The target is a DUF2577 domain-containing protein from Bacillales.

Target sequence: MSLKQKMLKIAEQAQHASSPVMLVKGEVVSPPPNISVRLKSNSKLVIPSSMIMIAEHLKNHSRQIRVNGGSTNTYEFMDELKSGDKVMVASIQGGQSFFIIDRY

Starting nanobody, numbered sequentially like the target: EVQLVESGGGLVQAGDSLRLSCTASGRLPTIVLMAWFRQAPGKEREFVSVIRRSDGSTDYADSVRGRFSISADSAKNTVYLQMNSLKPEDTAVYYCAVLFLEAEELLTEPEDYFHWGQGTQVTVSS

Structure prediction before any mutation:
């Protein structure tokens, strides 16, 4: 089997593999706790909260920060997603679940 | 993992009929739409037909309307494409696609679908 034939076979097998992760753009329609995201590719497609995972930095959270070995201070990050936020979303398992990676 | 397997492709003569099937297997959420697309060599993947599982509503590309018929097995995750009066222009790889997201309209763009089968070749000789 030639290199070209091997490469064509590999490409064909990849085409038949599990659906790859796809990166798609979206917009938050409703915010947490019942988050939903409208896909930019088709405004009639809305991902419901049951299929959405949100990256931890996009939630309200706290961090403890120490500067120069001194005492720690607690900082609250009010980063929760809001309606209208533009987001990059990873489609997982052929669109069975979606991971919101970040705002853009 | 959801797998889509198309079958029923082959070599036929113009005017013949052919029936494609596509079965979705694995552990899957409710399928909302099932669709057929096709891709001829050197061309973009184009819409053929779609059916909504819940109510059986359908749509077709203008180039196949009246000749092709989409149907679904209500008891199984299987969609069929009956292709009648085949033409050489119908020569393509035919792909099955599914949608798990709710959609108020029948969706006809390849970008609307995230899960695809491997394809089955249909060749229509003159």
């Amino acid at each position: 089997m030639s290199l070209k034939q091997k490469m064509l076979k590999i490409a064909e097998q990849a085409q038949h593999a599990s659906s790859p992760v796809m990166l798609v753009k979206g917009e938050v329609v409703s915010p947490p706790p019942n988050i939903s995201v409208r896909l930019k590719s088709n405004s009639k497609l809305v991902i419901p909260s049951s299929m959405i995972m949100i990256a931890e930095h996009l939630k309200n959270h706290s961090r403890q920060i120490r500067v120069n070995g001194g005492s720690t201070n607690t900082y609250e990050f009010m980063d929760e997603l809001k309606s209208g936020d533009k987001v990059m979303v990873a489609s997982i398992q052929g669109g069975q679940s979606f991971f919101i990676i970040d705002r853009y | 993992e959801v797998q889509l397997v198309e079958s029923g492709g082959g070599l036929v003569q113009a005017g013949d009929s052919l029936r494609l099937s596509c079965t979705a297997s694995g552990r899957l959420p409710t399928i909302v739409l099932m669709a057929w697309f096709r891709q001829a060599p050197g061309k973009e993947r184009e819409f053929v037909s779609v059916i909504r599982r819940s109510d059986g509503s359908t749509d077709y590309a203008d180039s196949v309307r009246g000749r092709f018929s989409i149907s679904a097995d209500s008891a199984k995750n299987t969609v069929y494409l009956q292709m009648n009066s085949l033409k050489p222009e119908d020569t393509a790889v035919y792909y099955c696609a599914v949608l798990f997201l709710e959609a108020e309209e029948l969706l006809t763009e390849p970008e609307d679908y995230f899960h695809w089968g491997q394809g089955t070749q249909v060749t229509v000789s003159s």

The structures and binding effects described here are all computed, not measured.

## Position 99

What does L99N do in the binder's CDR3? Predicted affinity decreases, so the starting design remains the reference. Leu99 only grazes the target's Leu45, and the mutant has no reliable pose. So little contact hardly explains the loss.

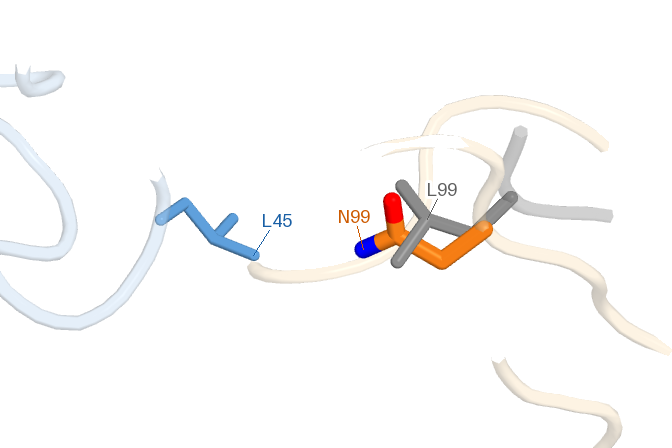
L99N beside Leu45, with the old side chain gray, the new one orange and target residues blue. Here and below, any dashes link polar atoms that lie close in one sampled model; the text goes by what most predictions agree on, which may be fewer bonds.

## Position 29

How does P29K in CDR1 fare? It strongly outperforms in silico and becomes the reference. Pro29 rests against the target's Gln96. Lys29 keeps that contact and adds hydrogen bonds, using its own backbone and that of Gln96, possibly helped by the backbone NH that proline lacks. The binder's Arg27 also gains a backbone hydrogen bond to Gln96, and its Phe100 reaches the target's Gly94.

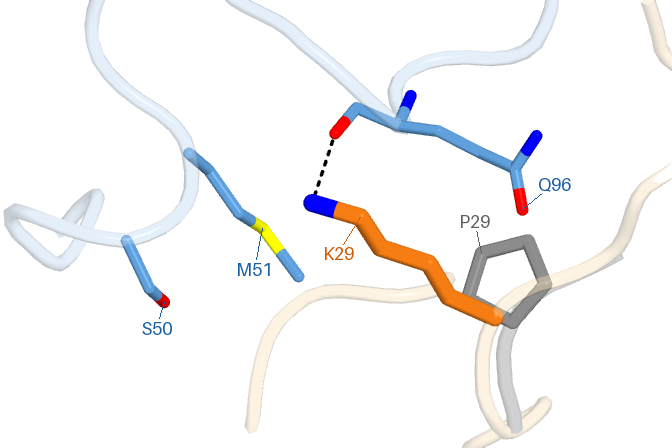
P29K with the target's Ser50, Met51 and Gln96.

## Positions 28, 100 and 113

What follows from L28F, F100I and Y113S together? The mutant is far inferior by the score and cannot be placed with confidence. In the reference, Phe100 covers the target's Gly94, Gly95 and Gln96, while Leu28 and Tyr113 merely brush its Gln96 and Met22, respectively. A flat ring may suit that glycine-rich loop better than branched isoleucine, but no change is isolated.

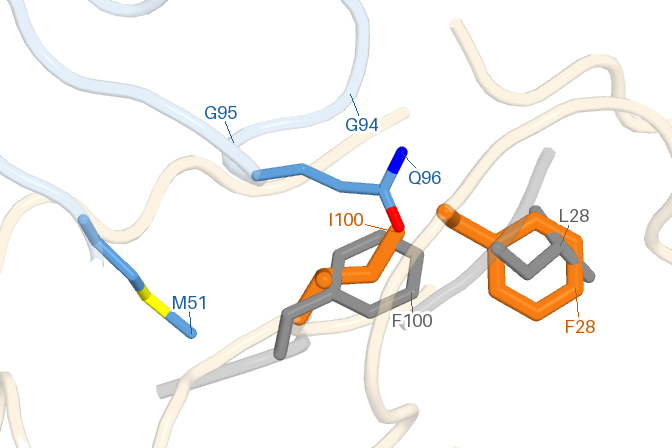
F100I and L28F overlaid on the earlier pose, near the target's Met51, Gly94, Gly95 and Gln96.

## Position 101

What is the effect of L101F in CDR3? It is computed to be unfavorable. Leu101 lies against the target's Ile47 and Phe98, and phenylalanine extends that reach to Leu45, Pro48 and Met51. The wider hydrophobic contact leaves the decline unexplained.

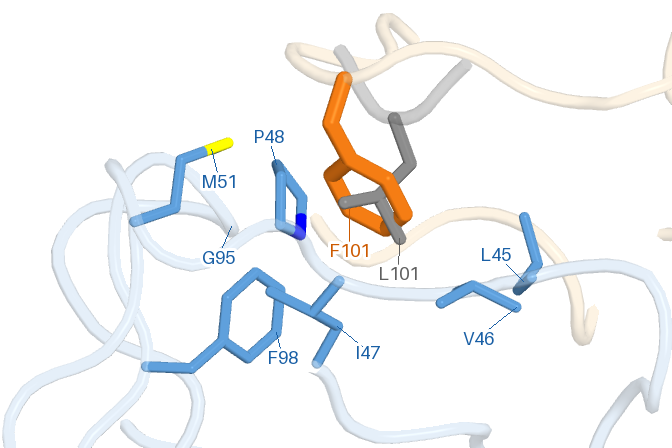
L101F among the target's Leu45, Ile47, Pro48, Met51 and Phe98.

## Position 99 with Lys29

How does L99N behave with Lys29 present? The mutant underperforms in silico. Asn99 skims the target's Leu45 just as leucine does, but the binder's Phe100 loses the target's Gly94, and its Phe114 loses Ser91. The change may act indirectly, through the shape of CDR3.

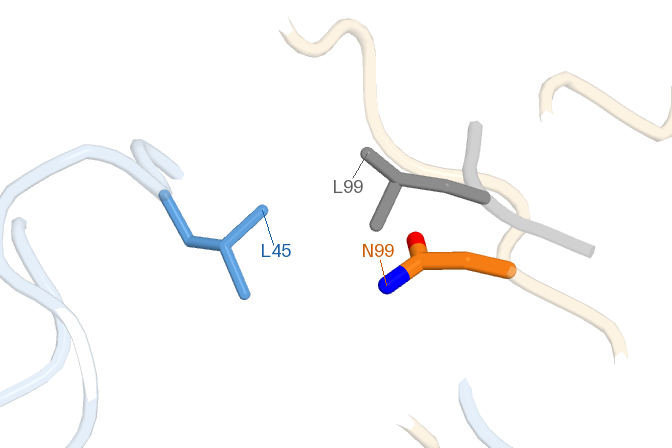
L99N next to the target's Leu45.

## Positions 100, 102 and 112

What about F100I, E102Q and D112F? Predicted affinity decreases sharply, and no dependable pose emerges. The mutant gives up both the ring lying on the target's Gly94 to Gln96 and Asp112's hydrogen bond to the target's Asn42, which a phenylalanine side chain cannot make. Either could matter. Glu102 has only a glancing contact with the target's Leu45 to lose.

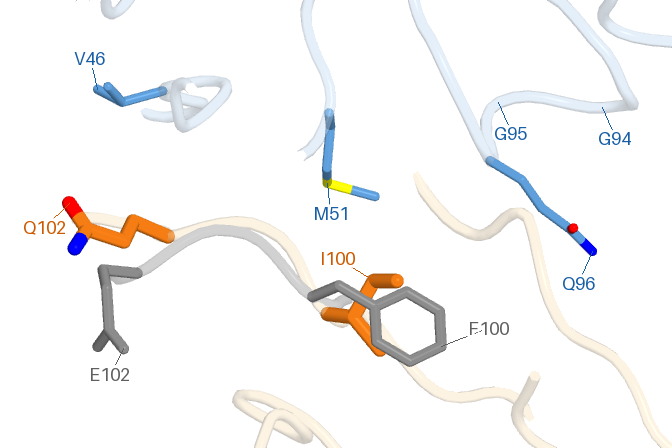
F100I and E102Q with the target's Val46, Met51, Gly94, Gly95 and Gln96.

## Position 33

What does L33Q do in CDR1? Predicted affinity is essentially unchanged, and the change is not kept. Neither side chain makes lasting contact with the target, which fits this tolerance, although the binder's Leu101 gains a contact with the target's Met51.

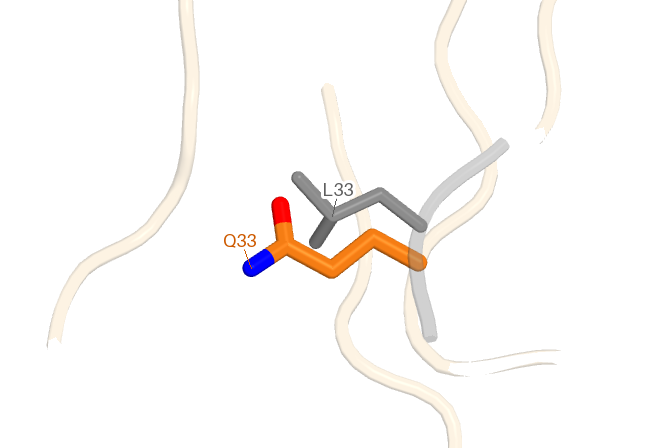
L33Q, with no target residue close enough to draw.

## Positions 29, 101 and 102

How do K29P, L101F and E102L fare together? The mutant is superior by the score and becomes the reference. The pose shifts, and Phe101 nestles among the target's Leu39, Leu45, Ile47, Met51 and Phe98. Unlike the marginal Glu102, Leu102 lies against the target's Val46 and Pro48 and forms a backbone-to-backbone hydrogen bond with Val46.

The restored Pro29 touches the target's Met51 and Gln96, but the Gln96 hydrogen bonds from binder positions 27 and 29 disappear. Phe100 trades the target's Gly94 and Gln96 for Met51, while the binder's Leu99 and Leu107 settle against the target's Leu45 and Lys44, respectively. Since L101F alone underperforms, the ring may need the shifted pose, though no single change can take the credit.

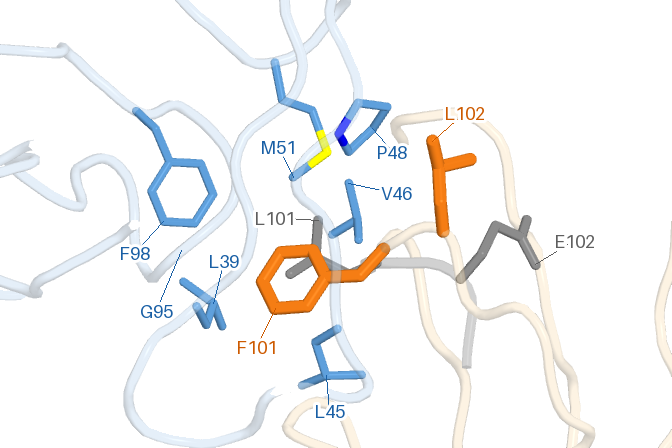
L101F and E102L with the target's Leu39, Leu45, Val46, Pro48, Met51 and Phe98.

## Position 99 in the shifted pose

What does L99N do to this reference? It is computed to be strongly unfavorable, leaving the pose uncertain. Leu99 now sits against the target's Leu45, and a smaller, polar asparagine may be a poorer partner in this setting.

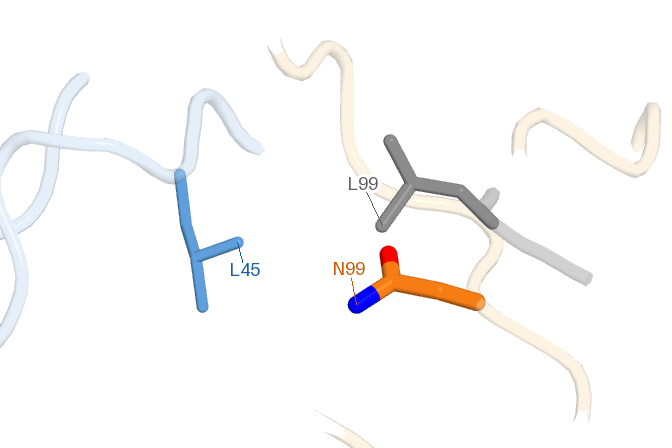
L99N alongside the target's Leu45.

## Positions 102, 107 and 112

What comes of L102M, L107Y and D112N? The mutant underperforms by a wide margin in silico, without a trustworthy pose. The changes disturb Leu102 at the target's Val46 and Pro48, Leu107 at its Lys44, and Asp112, which bonds to its Asn42 and now forms a salt bridge with Lys44. Neutral asparagine cannot keep that bridge, one possible cause among several.

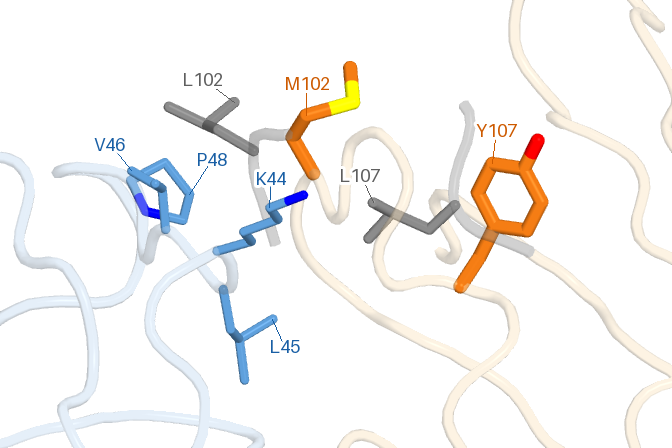
L102M and L107Y with the target's Lys44, Leu45, Val46 and Pro48.

## Position 53

How does R53W in CDR2 fare? Predicted affinity decreases steeply, and the binder's placement becomes unreliable. Arg53 has no persistent contact with the target, so the contacts offer no explanation.

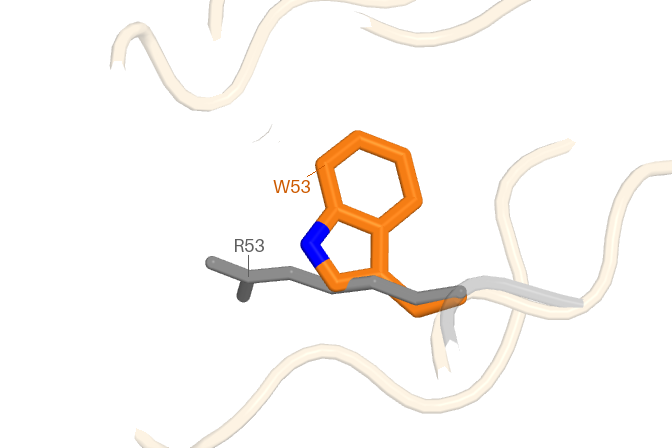
R53W overlaid on the earlier pose, with no target residue close enough to draw.

## Positions 101, 107 and 112

What happens with F101R, L107F and D112L? They are computed to be highly unfavorable, and no convincing pose results. Arginine brings a charge to the position facing the target's hydrophobic cluster around Ile47 and Phe98, a likely mismatch. The mutant also loses Asp112's polar bonds and enlarges the side chain beside the target's Lys44, so the blame cannot be assigned.

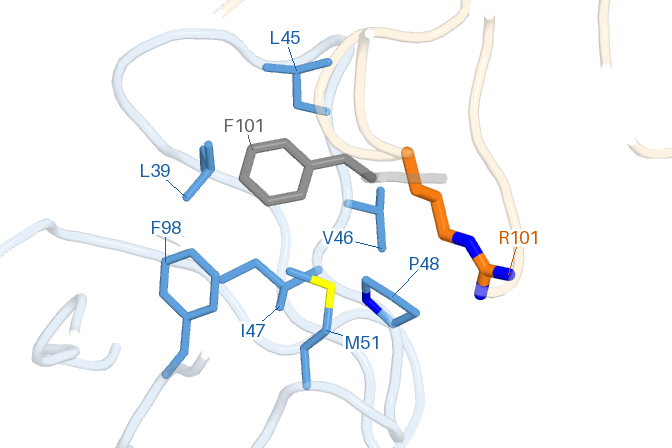
F101R overlaid on the earlier pose, among the target's Leu39, Leu45, Ile47, Met51 and Phe98.

## Positions 33, 53 and 99

What do L33Q, R53W and L99N do in combination? The mutant outperforms in silico and becomes the reference. Gln33 and Trp53 make no sustained target contact, and Asn99 touches the target's Leu45 more lightly than leucine does. The gains lie elsewhere: the binder's Val2 and Arg27 form backbone hydrogen bonds to the target's Gln96, and its Glu105 meets Lys44.

Singly, these changes are neutral or unfavorable in the predictions. Together they may reposition the loops, but the contacts do not show how.

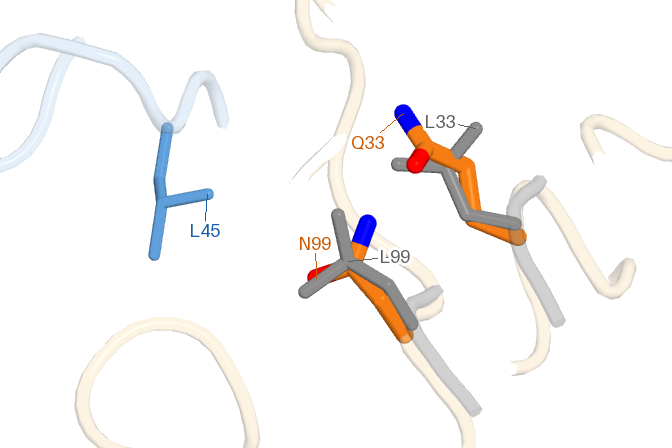
L99N and L33Q, with the target's Leu45.

## Positions 100, 107 and 111

What about F100N, L107V and E111Y? By the score the mutant is far inferior, and its pose is unresolved. Phe100 leans on the target's Met51 and Leu107 on its Lys44 and Leu45, so smaller replacements may forfeit nonpolar contact. Glu111 only just reaches the target's Asn42, and its part is unclear.

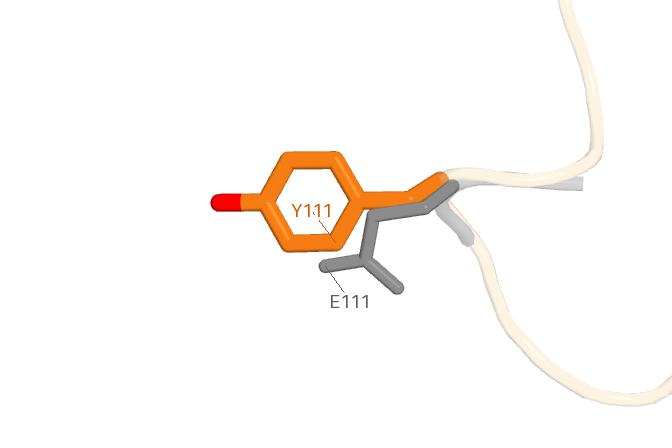
E111Y overlaid on the earlier pose, with no target residue close enough to draw.

## Positions 29, 103 and 111

How do P29D, A103G and E111D fare? Predicted affinity decreases greatly, with no secure placement. Ala103 and Glu111 are peripheral, brushing the target's Lys44 and Asn42, respectively, whereas Pro29 rests on its Met51 and Gln96. A negative charge beside methionine may be costly, and glycine may loosen CDR3, but neither is tested alone.

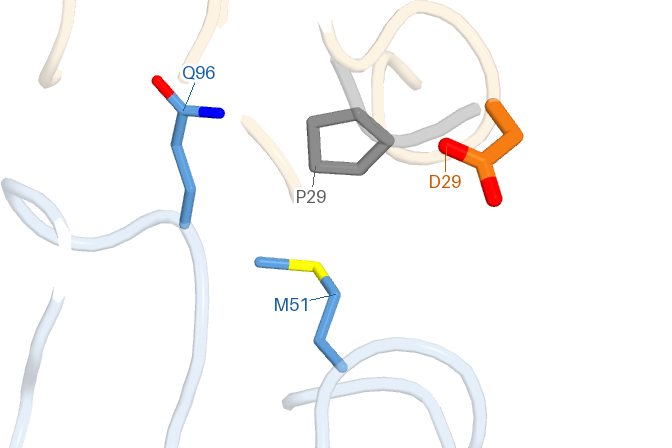
P29D overlaid on the earlier pose, near the target's Met51 and Gln96.

## Positions 28, 99 and 107

What is the effect of L28D, N99D and L107Q? The mutant heavily underperforms in silico and finds no reliable pose. Two negative charges arrive at positions that only graze the target's Gln96 and Leu45. Polar glutamine also replaces the leucine against the target's Lys44 and Leu45, which may add to the loss.

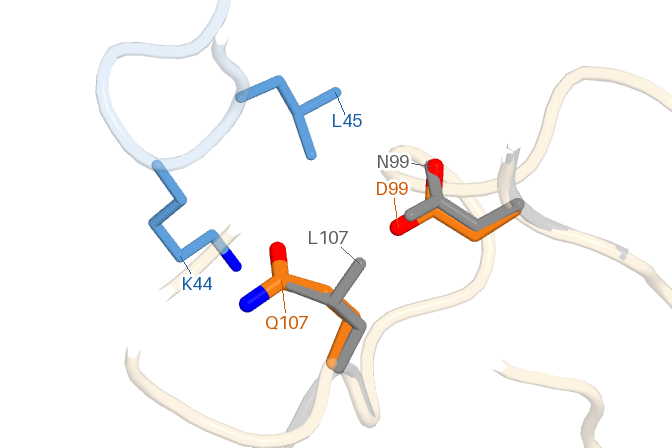
L107Q and N99D overlaid on the earlier pose, beside the target's Lys44 and Leu45.

## Positions 28, 107 and 112

What follows from L28I, L107P and D112N? The combination is computed to be very unfavorable, and the pose is in doubt. Leu28 has little contact to lose. Proline, however, could bend CDR3 where Leu107 meets the target's Lys44 and Leu45, and Asn112 lacks the charge that pairs with Lys44.

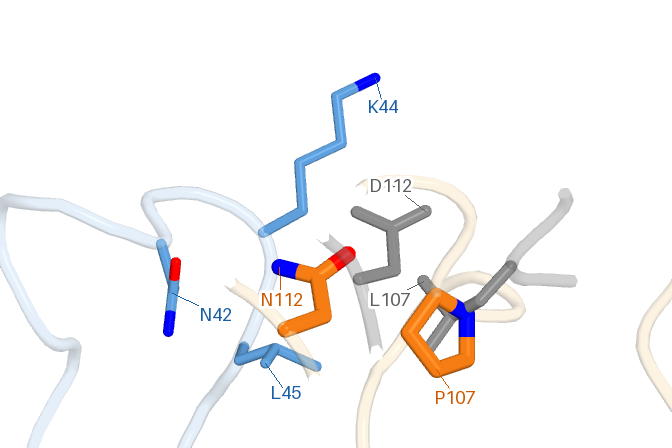
D112N and L107P with the target's Asn42, Lys44 and Leu45.

## Positions 100, 101 and 105

How do F100G, F101Y and E105D fare? Predicted affinity decreases drastically, and no credible pose remains. Glycine removes the ring against the target's Met51, tyrosine brings a hydroxyl to its hydrophobic cluster, and aspartate shortens the side chain beside its Lys44. Any of these could contribute.

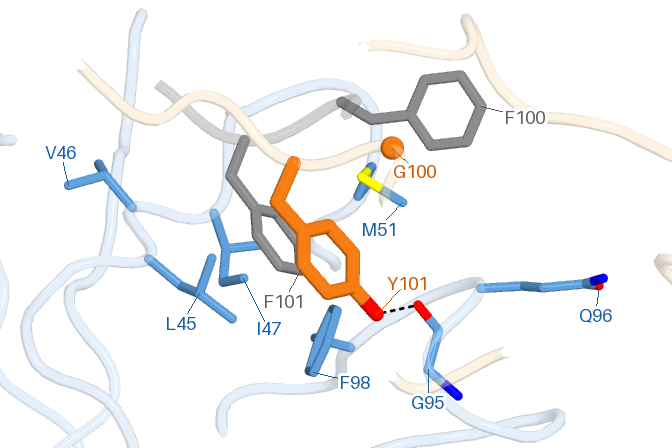
F100G and F101Y with the target's Leu45, Ile47, Met51, Gln96 and Phe98.

## What the predictions favor

The best design overall carries L33Q, R53W, L99N, L101F and E102L, with Pro29 as at the start. It is far superior to the starting design by the score, and its predicted interface is confident.

Final sequence: EVQLVESGGGLVQAGDSLRLSCTASGRLPTIVQMAWFRQAPGKEREFVSVIRWSDGSTDYADSVRGRFSISADSAKNTVYLQMNSLKPEDTAVYYCAVNFFLAEELLTEPEDYFHWGQGTQVTVSS

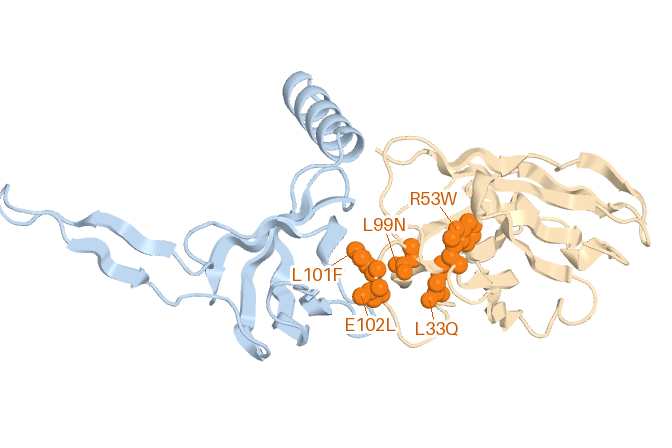
The final complex, with the target pale blue, the binder pale orange and side chains that differ from the start as orange spheres.

The predictions favor a hydrophobic CDR3 center. In this pose, the binder's Phe101 fits among the target's Leu39, Leu45, Ile47, Met51 and Phe98, while Leu102 covers Val46 and Pro48 and bonds to the Val46 backbone. Nonpolar side chains flank them: Pro29 and Phe100 at the target's Met51, and Leu107 and Phe114 at its Leu45.

Polar contacts secure the edges. An acidic Asp112 pairs with the target's Asn42 and Lys44, Glu105 lies along Lys44, Glu1 bonds to the target's Ser19, and Val2 and Arg27 make backbone hydrogen bonds to its Gln96.

The predictions disfavor small or polar replacements at binder positions 100 and 107, a charge or hydroxyl at 101, and loss of the acid at 112, although all this evidence comes from combined changes. Avoid judging a change in isolation: L101F, R53W and L99N each underperform alone in silico, yet all belong to the best design.